A glycine, the first of three in a row, marks this site on the bacterial nucleoid-associated protein SAMN05660299_01845. Having no side chain, it leaves the backbone of its loop open to approach, next to a helical surface of mixed acidic and hydrophobic residues.

Target sequence: MFGGNMQGMMKKVQKMQKEMQKMQEDLKTRTVEATVGGGVLTIVMNGEKKVESVHIDPSIIDPEDVDMLEDLVVAAVNEANQKVDDMMAQEMGKITGGMKLPGMF

The binder is a nanobody, numbered sequentially along its chain rather than by an antibody scheme.

Starting design: EVQLLESGGGEVQPGGSLRLSCAASGFTISSYWMSWYRQAPGKQREWVSVIYHMGKTKYAESVKGRFTISRDNAKNTLYLQMSSLRAEDTAVYYCAREDIRLGGSDRYSWGQGTLVTVKP

Predicted starting complex, target first:
Amino acid sequence: MFGGNMQGMMKKVQKMQKEMQKMQEDLKTRTVEATVGGGVLTIVMNGEKKVESVHIDPSIIDPEDVDMLEDLVVAAVNEANQKVDDMMAQEMGKITGGMKLPGMF
Amino acid sequence: EVQLLESGGGEVQPGGSLRLSCAASGFTISSYWMSWYRQAPGKQREWVSVIYHMGKTKYAESVKGRFTISRDNAKNTLYLQMSSLRAEDTAVYYCAREDIRLGGSDRYSWGQGTLVTVKP
Repeated sequence: MFGGNMQGMMKKVQKMQKEMQKMQEDLKTRTVEATVGGGVLTIVMNGEKKVESVHIDPSIIDPEDVDMLEDLVVAAVNEANQKVDDMMAQEMGKITGGMKLPGMF
Repeated sequence: EVQLLESGGGEVQPGGSLRLSCAASGFTISSYWMSWYRQAPGKQREWVSVIYHMGKTKYAESVKGRFTISRDNAKNTLYLQMSSLRAEDTAVYYCAREDIRLGGSDRYSWGQGTLVTVKP
């Protein structure tokens, strides 16, 4: 616990802190793409979970069936949010080498 | 417990027809998007068709006009009527429930699949 192993652990923690700061800055520009409904609605979301764009296939726009468009929006937002969470977990895994840290879960 | 059980697969000649069934339990199929997917050997699973909550349907371009998705809410069963079958339709066909409140792999519940083989 003490001595040489403690010095090595402190170096690893310091390196991880620097890499996490860089990751947070890089995430501002990273995006995911979520496509739902058999391809008719696509959302692009960045790593801060801000929506950057939405594309809607005009074939699904029907004033007499607004519920379908609403469902497509719900599906796309939830898919995009999950893809951002997956991206975050993957990037954290690269930094920690697979080691789980308190408060990261 | 959510369960999906596909049946109706088999061997068929080109130009033939098959009807796949998916018996669902543990949920009401009219409350979810219900889909068919297929996976040929060595290929990625691909979307075939969907029926939405209110009954509107959509099809992949490769099956449009040949396949018809439908459901029987009283039997809690999803169907895929396949006509004019071709060799490229050979695949394991999967029934899927899609819960749009969820994302990623948790959004889907899958059956075990039923094999369709179109022989020359």

All structures and binding outcomes here are computed predictions, and experiments might show something different.

At the start, the binder's W33 in CDR1 lies between that glycine, target G37, and target helix residues D71, L72 and A75. CDR2 faces target G37, M68 and several aspartates, while CDR3 follows the helix toward target N78 and E79. Each round makes one replacement in the working design, the best variant so far, and is judged against it.

## Round 1: G103A

With G103A in CDR3, predicted binding is weaker. The glycine only grazes target N78, E79 and Q82, and the alanine variant cannot be placed reliably on the target. Such light contact explains little, though the loop may need glycine's flexibility or small size. The starting design remains the working design.

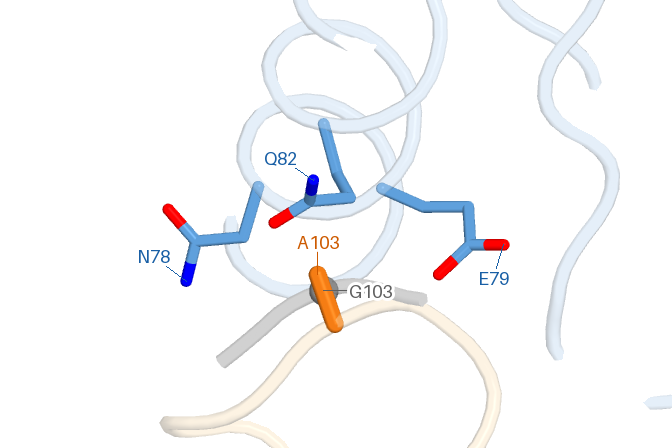
G103A is shown with the old residue in gray, the new one in orange, and target N78, E79 and Q82 in blue. In every panel, a dashed line is a polar contact in that particular model; a bond that most other predictions lack is treated as absent in the text.

## Round 2: Y52H

Y52H in CDR2 is expected to give a weaker binder. The tyrosine hydrogen-bonds to the backbone of target G37 and rests against M68, whereas histidine yields no dependable model of the complex. A smaller, more polar ring may be a poorer partner for the methionine. The binder keeps Y52.

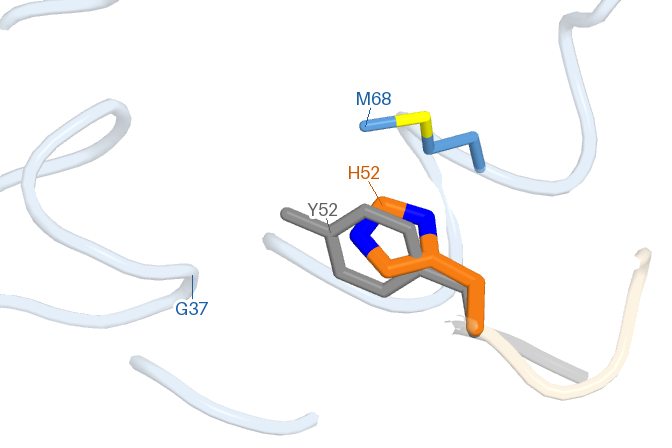
Y52H is overlaid on the earlier design's pose, beside target G37 and M68.

## Round 3: G104R

G104R in CDR3 makes predicted binding much weaker. The glycine's backbone forms a hydrogen bond with target E79, and with arginine there the binder's position becomes uncertain. A backbone bond requires a close approach, which may leave no room for a long side chain, even one whose charge complements the target. The glycine stays.

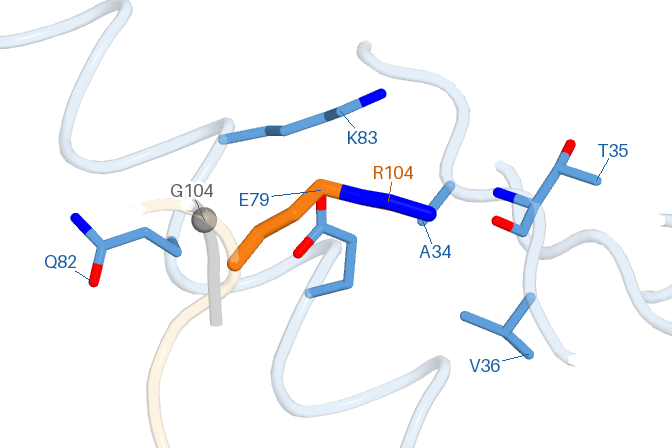
G104R is superimposed on the earlier design's pose, with target A34, T35, V36, E79, Q82 and K83.

## Round 4: R107Y

The CDR3 variant R107Y is expected to be a much weaker binder. Arginine lies against target E79, forms a salt bridge with it, and hydrogen-bonds to the backbone of A75. The tyrosine variant has no trustworthy bound arrangement. Its neutral ring cannot form the salt bridge, a plausible reason for the loss, and it is set aside.

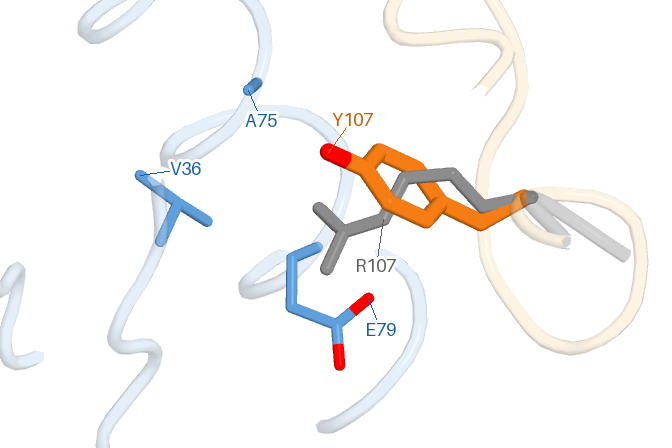
R107Y is laid onto the earlier design's pose near target V36, A75 and E79.

## Round 5: M54K

With M54K in CDR2, predicted binding is stronger. Methionine has no consistent contact with the target, but lysine lies against target D67 and forms a salt bridge with it. Both side chains are long and flexible, so the gain probably comes from putting a positive tip within reach of an acidic group. M54K enters the working design.

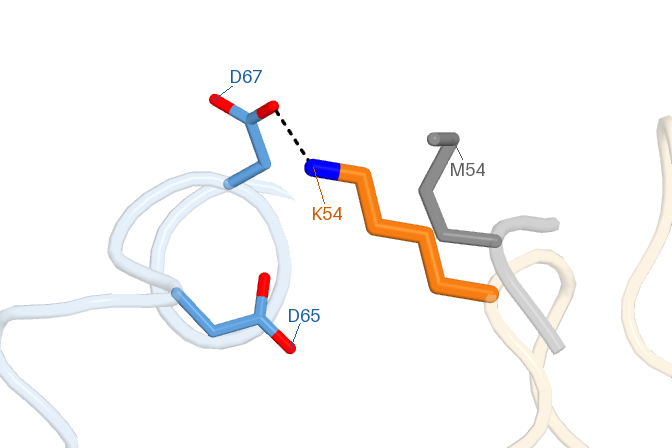
M54K is shown with target D65 and D67.

## Round 6: R107W

Predicted binding is weaker for R107W. The arginine's salt bridge to target E79 and hydrogen bond to the A75 backbone disappear, and the tryptophan touches target G37 with the binder docked differently. That contact belongs to another arrangement, so it cannot be read as an addition to the old interface. R107 is retained.

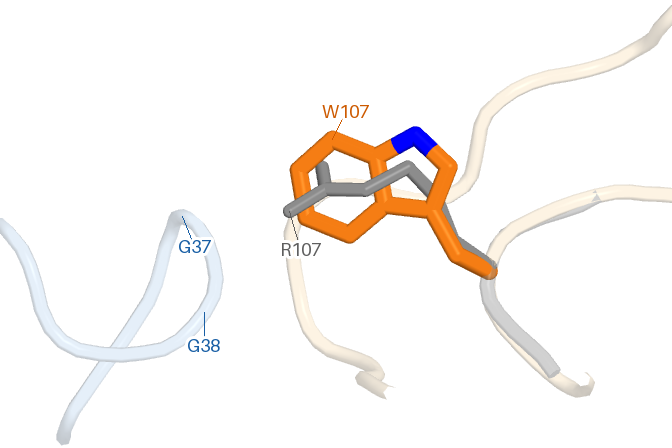
R107W is shown by target G37 and G38, with the old binder laid onto the new pose.

## Round 7: R107F

R107F is expected to make a much weaker binder. Phenylalanine can neither pair with the charge of target E79 nor donate a side-chain hydrogen bond to the A75 backbone, and no reliable complex emerges. Tyrosine, tryptophan and phenylalanine all fall short, suggesting that aromatic bulk is no substitute for these polar contacts. The working design is unchanged.

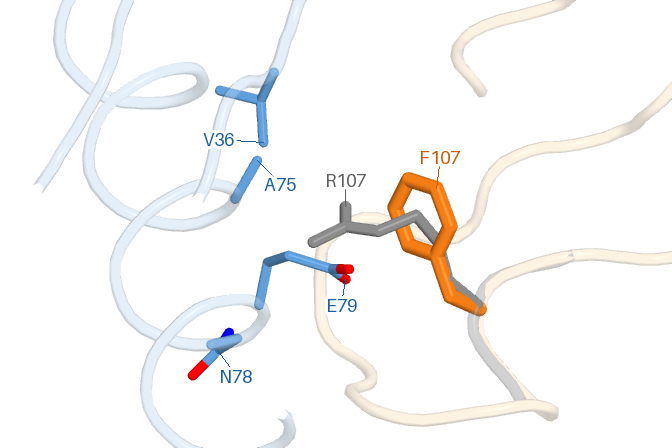
R107F is overlaid on the earlier design's pose, with target V36, A75, N78 and E79.

## Round 8: G104S

G104S leaves predicted binding much weaker. Glycine makes its backbone hydrogen bond to target E79, while the serine variant cannot be positioned with confidence. Since small serine and large arginine both cost heavily, the likely problem is having any side chain at all, through either crowding or a backbone shape that favors glycine. The binder keeps G104.

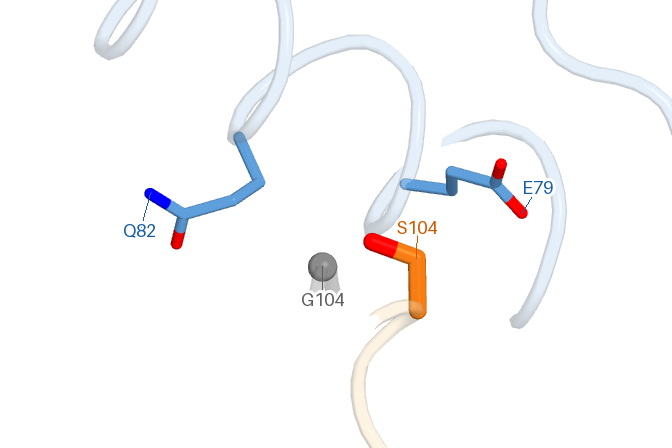
G104S is shown next to target E79 and Q82.

## Round 9: R101K

Predicted binding is about the same with R101K in CDR3. Both residues hydrogen-bond to target N78 through their own backbone, so exchanging one long, positive side chain for another preserves the contact. Whether an unlike side chain would serve is untested. With no clear gain, R101 stays.

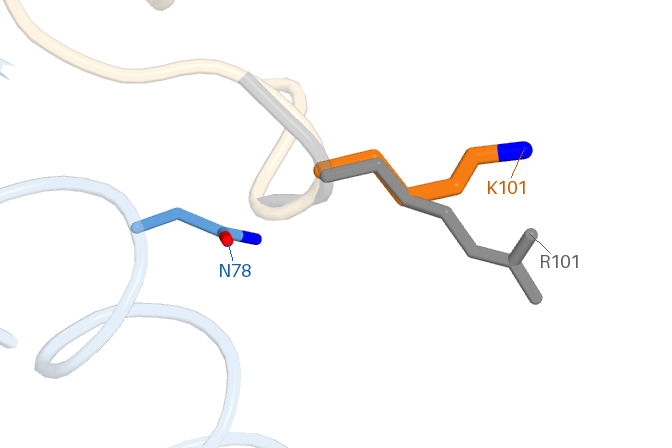
R101K is shown with target N78.

## Round 10: Y52F

The Y52F variant is expected to be a stronger binder. Removing the hydroxyl gives up the hydrogen bond to the backbone of target G37, but the ring still sits against G37 and M68. A polar group must shed water to enter an interface, and this hydrogen bond may not repay that cost. A preference for a nonpolar ring would also fit the histidine result. Y52F is carried forward with M54K.

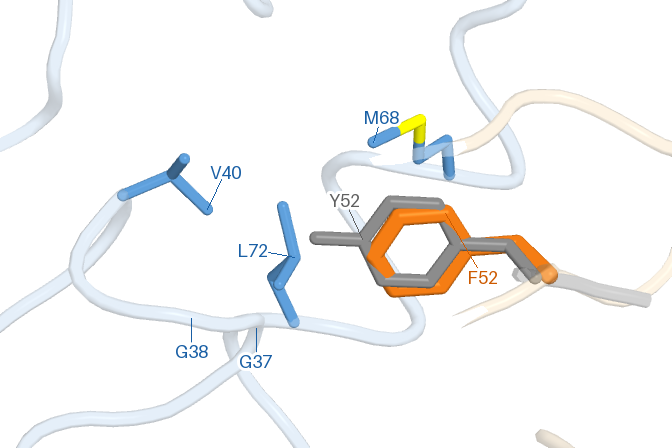
Y52F is shown among target G37, G38, V40, M68 and L72.

## Round 11: K58L

K58L in CDR2 leaves predicted binding essentially unchanged. Lysine touches target V40 and hydrogen-bonds to S59; leucine keeps V40 and trades the bond for hydrophobic contact with target I60.

Nearby contacts shift too. Target G37 loses the binder's W33 and F52 but gains its framework residue W47, while binder F52 reaches target L72 and binder K56 settles against target D65. The gains and losses appear to cancel, and the replacement is not adopted.

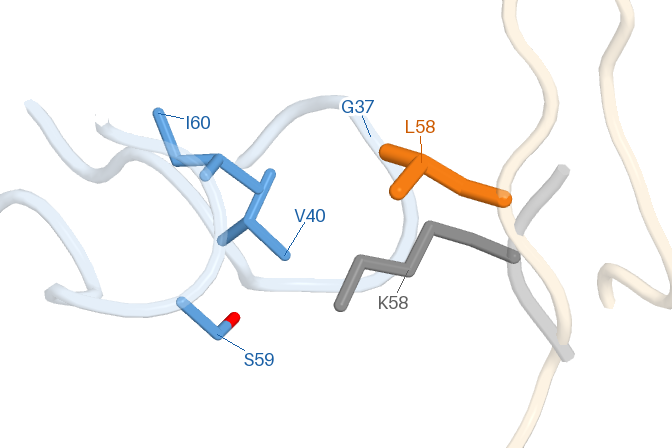
K58L is shown with target G37, V40, S59 and I60.

## Round 12: K58N

K58N makes predicted binding stronger. In place of lysine's contacts with target V40 and S59, asparagine hydrogen-bonds to the backbone of G37 and G38. The binder's K56 also picks up a salt bridge to target D62. A short amide seems well matched to the exposed backbone of a glycine loop, offering bonds that leucine's side chain cannot make. The working design now carries Y52F+M54K+K58N.

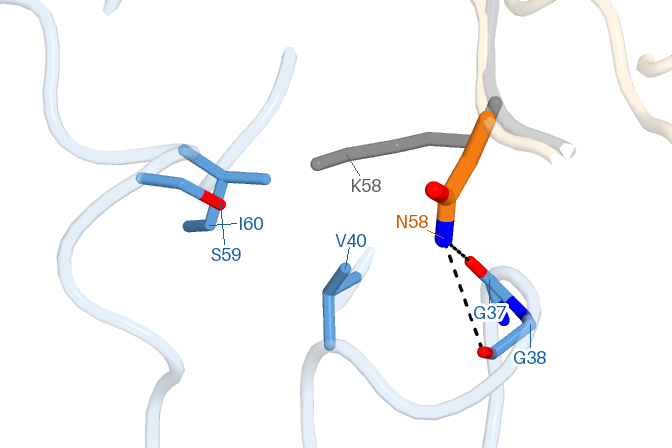
K58N is shown with target G37, G38, V40, S59 and I60.

## Round 13: I100N

I100N in CDR3 is expected to yield a weaker binder. Isoleucine covers target D71, V74 and A75, of which asparagine keeps only A75, although the backbone hydrogen bond to target N78 survives. The binder's R107 also loses its hold on target A75 and E79. The branched hydrophobic side chain may therefore both cover the helix and help seat the rest of CDR3. I100 is kept.

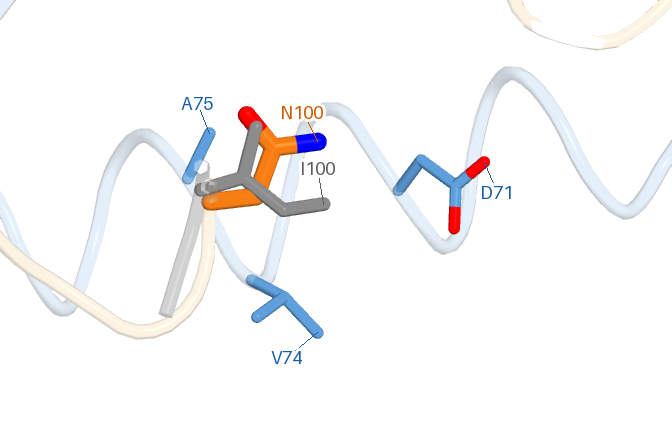
I100N is shown against target D71, V74 and A75.

## Round 14: W33Q

Predicted binding is much weaker with W33Q. In the working design, tryptophan spans target V36, G37, D71, L72 and A75, whereas glutamine only brushes G37. Binder F52 gains contact with target L72, but binder K56 loses its salt bridge to target D65, and binder R107 no longer rests against target A75. Glutamine probably lacks the broad, flat surface needed between loop and helix, and it is not taken forward.

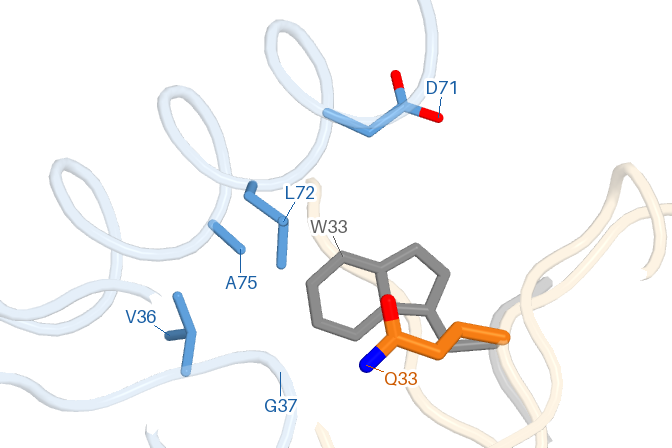
W33Q is shown with target V36, G37, D71, L72 and A75.

## Round 15: F52L

The F52L variant is expected to be a much weaker binder. Leucine still meets target M68 but no longer reaches G37. Binder H53 gains packing against target D71, while the salt bridge from binder K56 to target D65 is lost. Hydrophobicity alone appears insufficient, and the variants at this position point to a nonpolar aromatic ring touching both methionine and glycine. F52 remains.

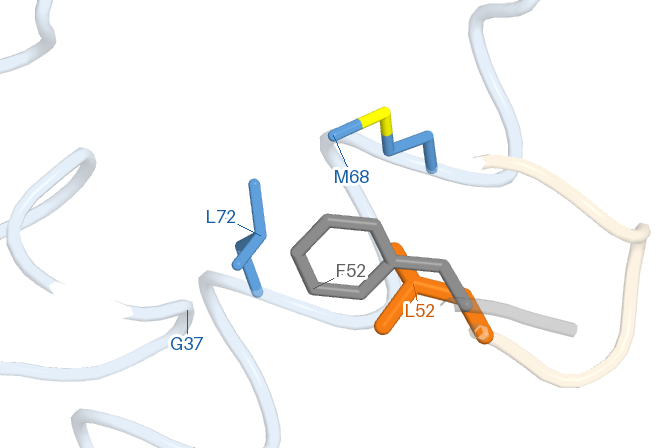
F52L is shown beside target G37, M68 and L72.

## Round 16: W33R

W33R makes predicted binding much weaker. Tryptophan's broad contact with target V36, G37, D71, L72 and A75 gives way to a complex too uncertain to interpret. Although target D71 offers an opposite charge, this patch is mostly nonpolar, and arginine, like glutamine, probably covers it poorly. The tryptophan stays.

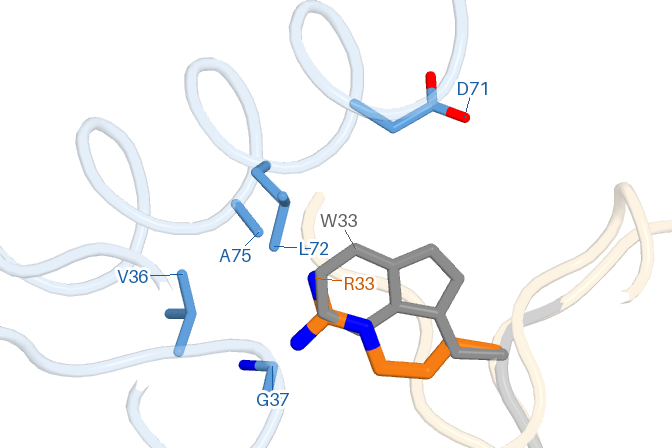
W33R is laid onto the earlier design's pose, with target V36, G37, D71, L72 and A75.

## What this target wants

The best design overall carries Y52F+M54K+K58N, all in CDR2. It is expected to be a much stronger binder than the start, and its interface is modelled with moderate confidence.

Final design: EVQLLESGGGEVQPGGSLRLSCAASGFTISSYWMSWYRQAPGKQREWVSVIFHKGKTNYAESVKGRFTISRDNAKNTLYLQMSSLRAEDTAVYYCAREDIRLGGSDRYSWGQGTLVTVKP

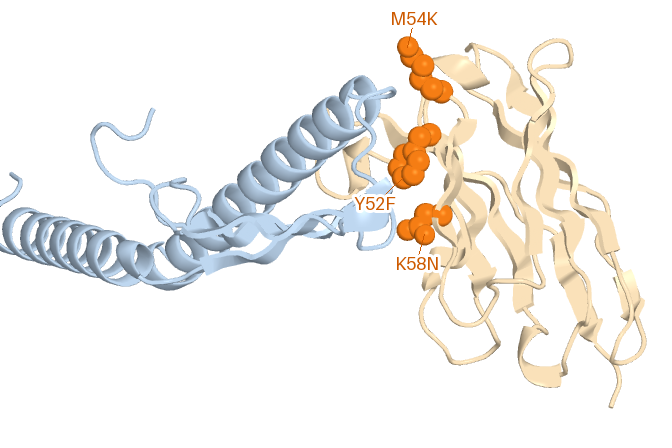
The whole final complex is shown with the target in pale blue, the binder in pale orange, and the side chains changed by Y52F+M54K+K58N as orange spheres.

The predictions favor a hydrophobic center on the binder: tryptophan at 33 between the target's glycine loop and helix, phenylalanine at 52 against target G37 and M68, and isoleucine at 100 over target V74 and A75.

Around that center, they favor polar side chains with specific partners: lysine at 54 for target D67, arginine at 107 for target E79 and the A75 backbone, and asparagine at 58 for the backbone of target G37 and G38. Binder W47 also meets target G38, binder H53 bonds to target D71, and binder K56 pairs with target D62 and D65, though no replacement tests these positions. In CDR3, glycine is preferred at 103 and especially 104, while 101 accepts either arginine or lysine.

The predictions argue against adding side chains at those glycines, putting an aromatic ring at 107, making 33 or 100 polar, or exchanging the ring at 52 for histidine or leucine. Even on this acidic surface, added positive charge is favored where it reaches an acidic partner without displacing a close-fitting glycine or the central tryptophan.